The target is the cell fate regulator YmcA.

Target sequence: MDSLEQEAAVKTALDRLSELLEHNEVIQKYKALKQRVEQNKHLDELIEKIKQAQKDAVQFAHYGKPEAEREAIKEADRLTEEFNQHPLVLAYRTQLVEANDLVHHLTDLIQRKVNEGLEGESVHASKD

Starting minibinder sequence: MKRPPEEFLLGDFRVRPLYSDPEGDILEYEVTNLKTGKIYYMRIEKGIRSVDDVDIDPDDRLFMLLIWLTLRERGVL

This is the structural model for those sequences.
């Protein structure tokens, strides 16, 4: 099997794995929660307020206004905590860990299997 | 003999070499998801890849493996 045929077969196998993952319960829950977070208007407003407070802090620091800078940082921290404690964000982050663990395990297993195949062949693979 | 690393597109990702040592044992890539703008850095040392772990989308993590496999099949690794 030449290189181009082998590359195509590997890509086809990975596309099939990706399709199977699309139907996996862990992956489906992750994607559903991600979409809900991305579509939540209150969370969007929190993110924008956090960005603005951080931007304000940078500007206050630039113009030598440390008390205003401190208050902007404090507000950014308060809003960040509100975001982080939102029930939807907590659920999303828990599911993100689960999804990442699954995909990391799978990709690590695949890399090990590929490397094991090469080690079995490396005795013969003094490549020019 | 390993093929020299070159920039390419795979799916929605731009794969750009940043560094390769003279022996080809260490490769570093900037991998950009062109749809989201997320940028990842993939290091490959003697055929073993590692990726910056911060805020990786699981779908992008899976695609980073495809990039690694593609590099192997093209003779870069």
């Amino acid at each position: 099997m030449d290189s181009l045929e082998q590359e195509a077969a590997v890509k086809t196998a990975l596309d099939r794995l990706s399709e199977l993952l699309e139907h996996n319960e862990v992956i489906q829950k992750y994607k559903a929660l991600k979409q809900r977070v991305e579509q939540n208007k209150h969370l969007d407003e929190l993110i924008e307020k956090i960005k603005q407070a951080q931007k304000d802090a940078v500007q206050f620091a630039h113009y030598g206004k440390p008390e205003a800078e401190r208050e902007a940082i404090k507000e950014a921290d308060r809003l960040t905590e509100e975001f982080n404690q939102h029930p939807l964000v907590l659920a999303y982050r828990t599911q993100l860990v689960e999804a990442n663990d699954l995909v990391h395990h799978l990709t690590d297993l695949i890399q090990r299997k590929v490397n094991e195949g090469l080690e079995g062949e490396s005795v013969h693979a003094s490549k020019d | 003999m390993k093929r020299p690393p070159e920039e390419f597109l795979l799916g929605d990702f731009r794969v750009r070499p940043l560094y390769s040592d003279p022996e080809g044992d260490i490769l570093e890539y900037e991998v950009t998801n062109l749809k989201t703008g997320k940028i990842y850095y993939m290091r490959i040392e003697k055929g073993i890849r590692s990726v910056d772990d911060v805020d990786i989308d699981p779908d992008d993590r899976l695609f980073m493996l495809l990039i690694w496999l593609t590099l192997r099949e093209r003779g870069v690794l």

All structures and the effects of all mutations are inferred by computation rather than measured.

## Variant 1: R74F

Arg74, on the binder's helix, forms a salt bridge with target Glu7. Engineered into the starting design, the R74F mutation is predicted to loosen binding. The variant cannot be placed reliably on the target, but a likely cause is that phenylalanine has no charge to pair with the glutamate.

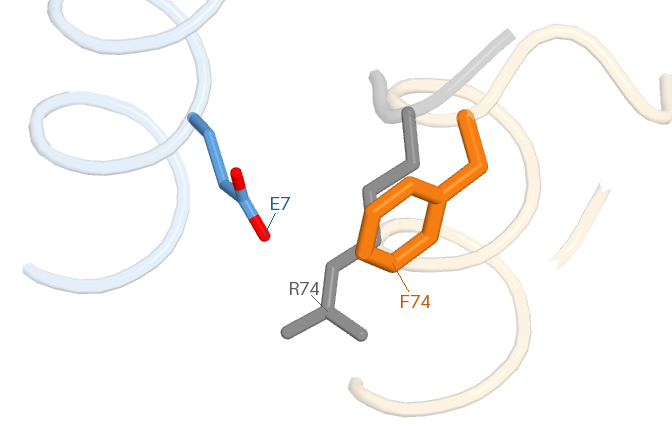
R74F overlaid on the earlier pose near target Glu7, with the old side chain gray, the new one orange and target residues blue. Each close-up shows one of several predicted models, with close polar atoms joined by dashes; the discussion ignores those that don't recur across predictions.

## Variant 2: R61V

Binder helix residue Arg61 hydrogen-bonds to target Asn100 and His104 and lies against Val103 and His104. The R61V variant's predicted affinity decreases. Its binding geometry is uncertain, although a short, nonpolar valine presumably supplies neither arginine's reach nor its hydrogen bonds.

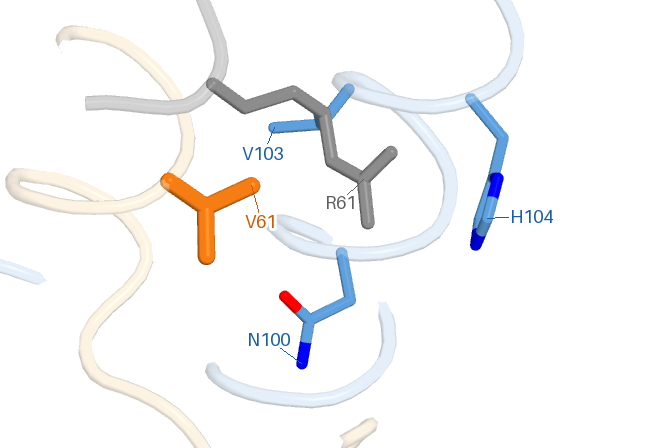
R61V with target Asn100, Val103 and His104.

## Variant 3: R61V and L62K

This variant combines R61V with L62K, which replaces the neighboring leucine that rests against target Ser18. With both mutations, the binder is expected to bind less avidly. No dependable pose emerges. Because R61V is unfavorable alone, the lysine's own effect is unclear.

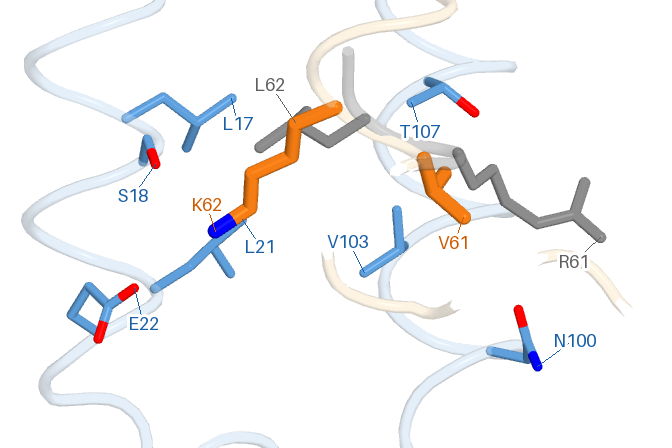
R61V and L62K overlaid on the earlier pose, with target residues including Ser18, Leu21 and Asn100.

## Variant 4: R74Y

R74Y puts tyrosine in place of the binder arginine that pairs with target Glu7. The mutation loosens modelled binding, and the new contacts are unresolved. Tyrosine and phenylalanine both fall short, suggesting that a ring, even with a hydroxyl, cannot substitute for positive charge here.

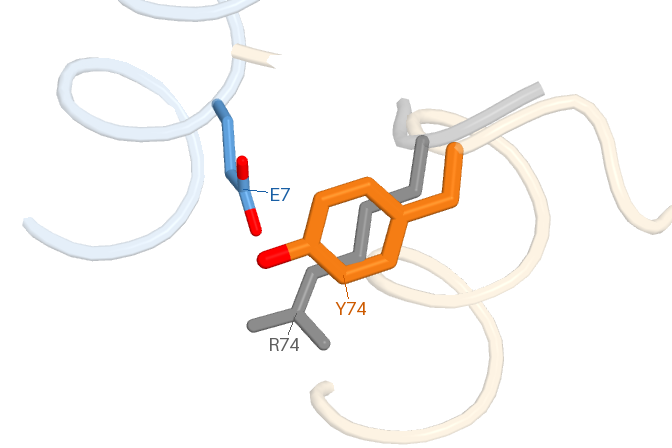
R74Y overlaid on the earlier pose beside target Glu7.

## Variant 5: R61L and L65V

On the binder's helix, R61L replaces the arginine bonded to target Asn100 and His104, while L65V shortens a leucine touching target Thr107 and Ile110. Computed affinity decreases, and the starting design remains the running best. Without a trustworthy pose, lost hydrogen bonds and reduced packing are both plausible causes.

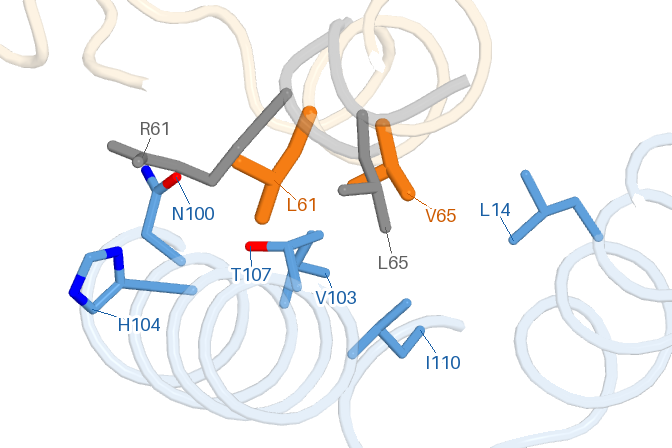
R61L and L65V overlaid on the earlier pose, with target residues including Asn100, His104, Thr107 and Ile110.

## Variant 6: L66R

Binder helix residue Leu66 sits against target Lys11 and Leu14. With L66R, the binder is predicted to bind far more avidly, and this variant becomes the running best.

Arg66 keeps the Leu14 contact and adds a salt bridge to target Asp15. Arginine probably suits this mixed surface because its hydrocarbon stem can pack while its charged tip reaches polar surroundings. Elsewhere, binder Arg49 gains a salt bridge to target Asp108 and binder Asp57 a hydrogen bond to target Tyr30, while binder Glu73 loses contact with target Gln6.

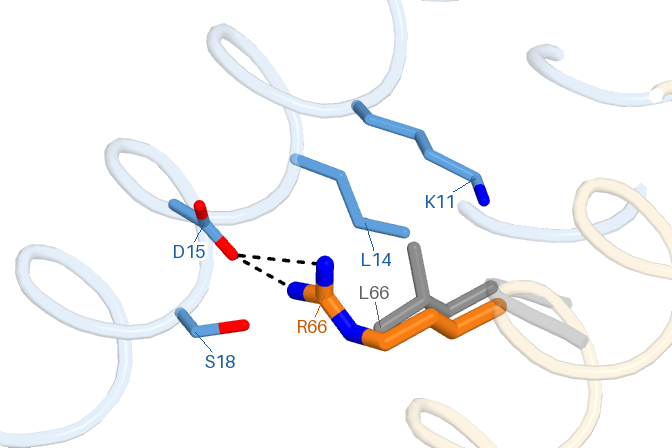
L66R with target Lys11, Leu14, Asp15 and Ser18.

## Variant 7: L62V

In the running best, helix residue Leu62 contacts target Leu14 and Ser18. Introducing L62V greatly loosens predicted binding. Val62 touches target Leu17 instead. The shorter, β-branched side chain probably fills this space less well, and valine is also less suited to a helix.

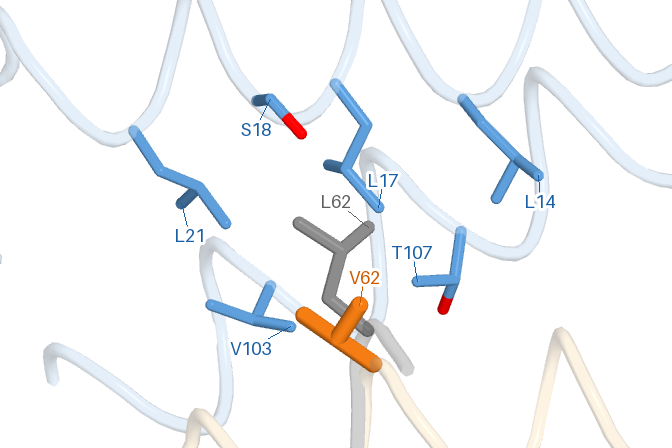
L62V with target residues including Leu14, Leu17, Ser18 and Leu21.

## Variant 8: R49S

Arg49, on a binder strand, hydrogen-bonds to target Thr107, pairs with Asp108, and meets Gln111 through packing and a backbone hydrogen bond. The R49S variant's predicted affinity is roughly maintained, and the mutation is not carried forward.

Ser49 keeps the backbone bond and adds a hydrogen bond to Gln111, which binder Ile48 and Leu65 now also touch. These gains may offset the loss of arginine's contacts and of hydrogen bonds from binder Asp57 and Arg61 to target Tyr30 and His104, respectively.

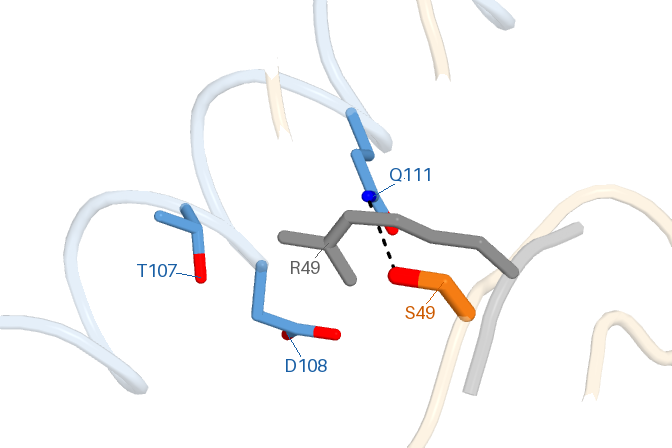
R49S with target Thr107, Asp108 and Gln111.

## Variant 9: W68Y

Trp68 on the binder's helix covers target Gln111, Val114 and Asn115. With W68Y, the binder is expected to bind less avidly. Tyr68 still touches Gln111 and hydrogen-bonds to Asn115 but leaves Val114, and binder Arg49 loses its salt bridge to target Asp108. In this background, the new bond apparently does not repay those losses.

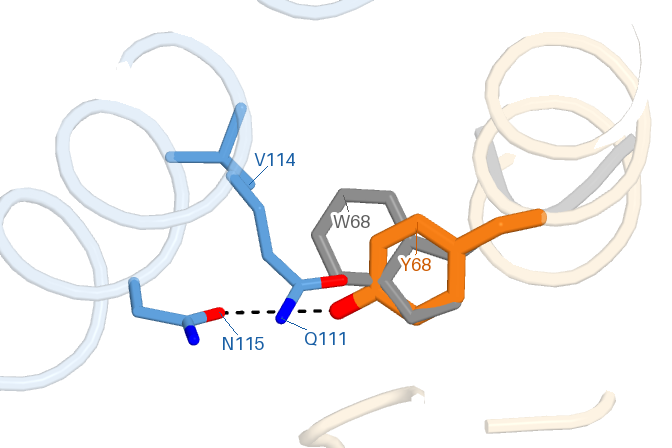
W68Y with target Gln111, Val114 and Asn115.

## Variant 10: D57N and D59Q

Binder loop residue Asp57 hydrogen-bonds to target Tyr30 and pairs with Lys34, while helix residue Asp59 pairs with target Lys31. Engineered together into the running best, D57N and D59Q loosen modelled binding. Both neutral amides only graze the target. The lost salt bridges are the likely cause, although their contributions cannot be separated.

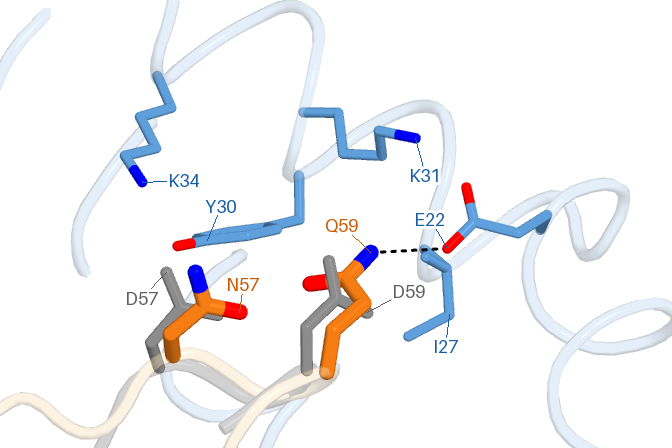
D57N and D59Q with target Glu22, Ile27, Tyr30, Lys31 and Lys34.

## Variant 11: P58L

Pro58 begins the binder's helix, nestled among target Tyr30, Leu96, Ala99 and Val103. The P58L variant's computed affinity decreases sharply, and its placement is uncertain. Leucine may fit this recess poorly, and it lacks the ring with which proline constrains the start of the helix.

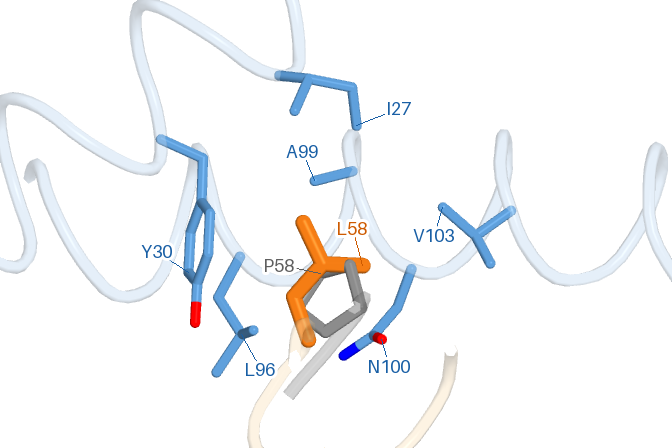
P58L with target residues including Tyr30, Leu96, Ala99 and Val103.

## Variant 12: L65S

Midway along the binder's helix, Leu65 lies against target Leu14, Thr107 and Ile110. With L65S, the binder is predicted to bind much less avidly. No reliable complex results, but a small, polar serine would probably leave this largely hydrophobic patch unfilled.

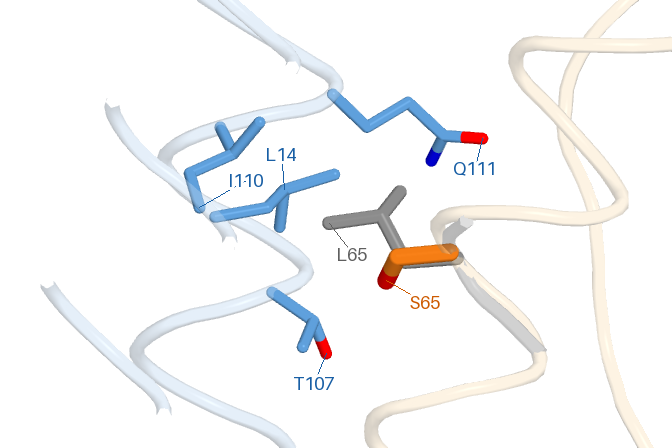
L65S with target Leu14, Thr107, Ile110 and Gln111.

## Variant 13: P58V

P58V replaces the binder proline that contacts target Tyr30, Leu96, Ala99 and Val103. The mutation substantially loosens predicted binding. Valine keeps most of these neighbors, exchanging Leu96 for Asn100, while binder Arg49 and Asp57 lose their respective bonds to target Asp108 and Tyr30. Together with P58L, this suggests that proline's shape and rigidity matter more than hydrophobicity alone.

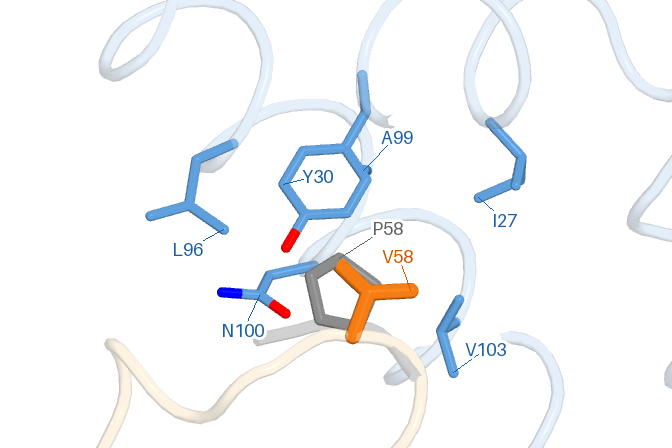
P58V with target residues including Tyr30, Leu96, Ala99, Asn100 and Val103.

## Variant 14: E73L

Near the end of the binder's helix, Glu73 forms a salt bridge with target Lys11. The E73L variant's predicted affinity increases, and the mutation joins L66R in the running best.

Leu73 rests against target Gln6 and Glu7. Binder Arg74 regains its salt bridge to Glu7 and binder Arg66 now touches Lys11, although binder Arg49 and Arg72 lose packing against target Gln111 and Val114, respectively. Replacing a negative charge near Glu7 with nonpolar surface plausibly outweighs the lost contacts.

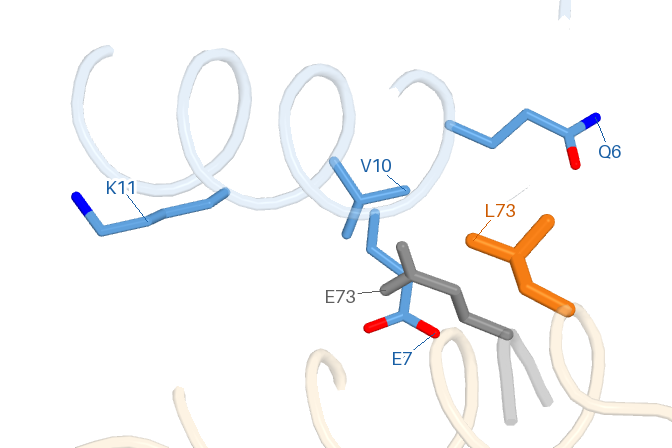
E73L with target Gln6, Glu7, Val10 and Lys11.

## Variant 15: L65Q and R66Y

At this stage, binder Leu65 contacts target Thr107 and Ile110, and its helix neighbor Arg66 contacts target Lys11 and Leu14. With L65Q and R66Y, the binder is expected to bind far less avidly. The new contacts cannot be assigned. A penalty for polarity at position 65 would agree with L65S, but the tyrosine may also contribute.

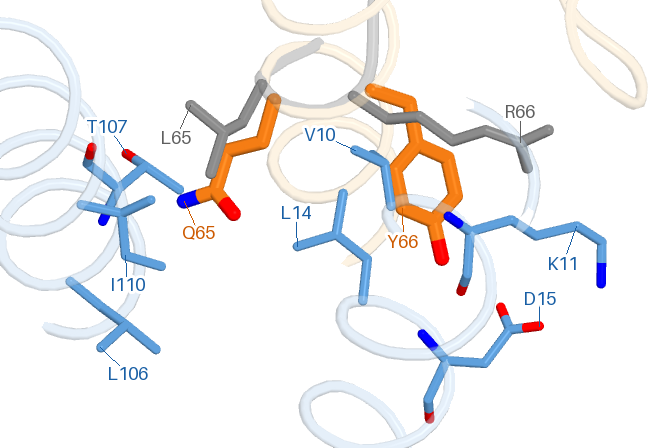
L65Q and R66Y overlaid on the earlier pose, with target residues including Lys11, Leu14, Thr107 and Ile110.

## Variant 16: R49A and V54P

R49A trims the binder strand arginine that bonds to target Thr107, Asp108 and Gln111. V54P replaces a binder loop valine that has a backbone hydrogen bond to target Asn100. Engineered into the running best, the pair tightens predicted binding, and both mutations are carried forward.

Ala49 keeps only the backbone bond to Gln111, and Pro54 merely brushes target Leu96 and Asn100. Binder Gly47 gains a backbone hydrogen bond to target Asn115, while binder Ile48 and Leu62 settle against target Gln111 and Leu14, respectively. Binder Pro58, Arg61 and Arg66 lose some contact. The contacts do not clearly explain the gain. A stiffer loop or a better-seated strand may help, but neither mutation can be credited alone.

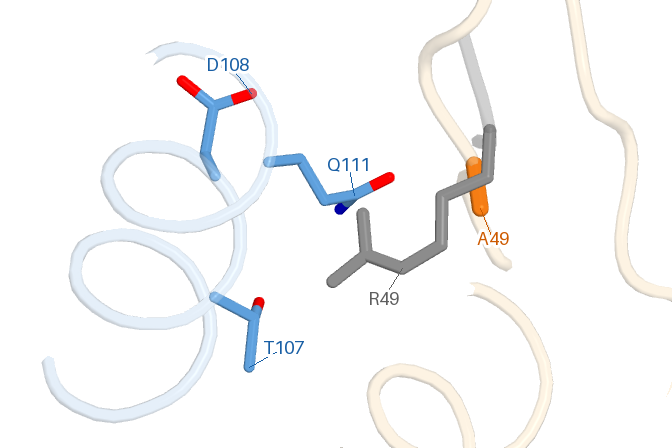
R49A with target Thr107, Asp108 and Gln111.

## Variant 17: W68Y

In the current running best, Trp68 hydrogen-bonds to target Gln111 as well as covering Gln111, Val114 and Asn115. The W68Y variant's computed affinity is about maintained, and tryptophan stays.

Tyr68 retains only packing against Gln111. Binder Leu69 now reaches Val114, binder Lys46 takes over Gly47's backbone bond to Asn115, and binder Arg66 regains target Leu14, while binder Leu62 leaves target Leu14 and Leu21. Compensation by neighbors may explain why tyrosine is tolerated here, unlike in variant 9.

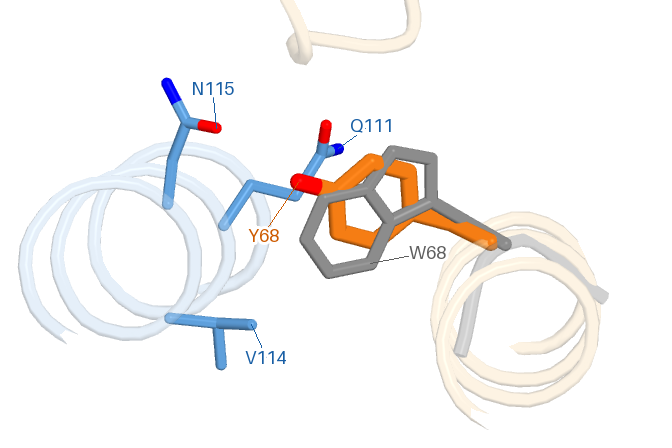
W68Y beside target Gln111, Val114 and Asn115.

## Overall design and target preferences

The best design overall is variant 16, which carries R49A, V54P, L66R and E73L. It has a confidently modelled interface and is predicted to bind far better than the starting design.

Final sequence: MKRPPEEFLLGDFRVRPLYSDPEGDILEYEVTNLKTGKIYYMRIEKGIASVDDPDIDPDDRLFMLRIWLTLRLRGVL

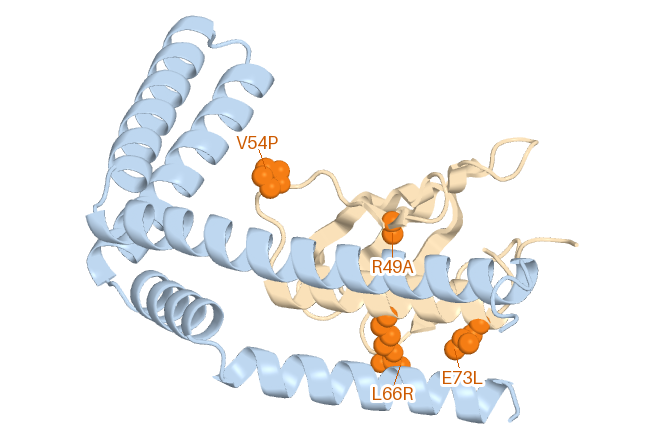
The final complex, with the target pale blue, the binder pale orange and side chains that differ from the start as orange spheres.

The predictions favor a binder helix with a nonpolar center: proline at 58 against target Tyr30, Leu96 and Ala99, and leucines at 62 and 65 against the surface around target Leu14, Leu21 and Ile110. Around this center, they favor acidic residues at 57 and 59, tested only together, facing target Lys34 and Lys31. Arginine is preferred at 61 beside target Asn100 and His104, at 74 opposite target Glu7, and especially at 66 near target Lys11, although its Asp15 salt bridge does not persist.

Leucine is favored over glutamate at binder position 73, and tryptophan is the safer ring at 68. Position 49 can be small, since its backbone bond to target Gln111 survives, and alanine there is favorable together with proline at 54. The predictions argue against replacing Pro58 with leucine or valine, shortening Leu62, making position 65 polar, neutralizing both aspartates, or exchanging Arg61 for an aliphatic side chain or Arg74 for an aromatic one.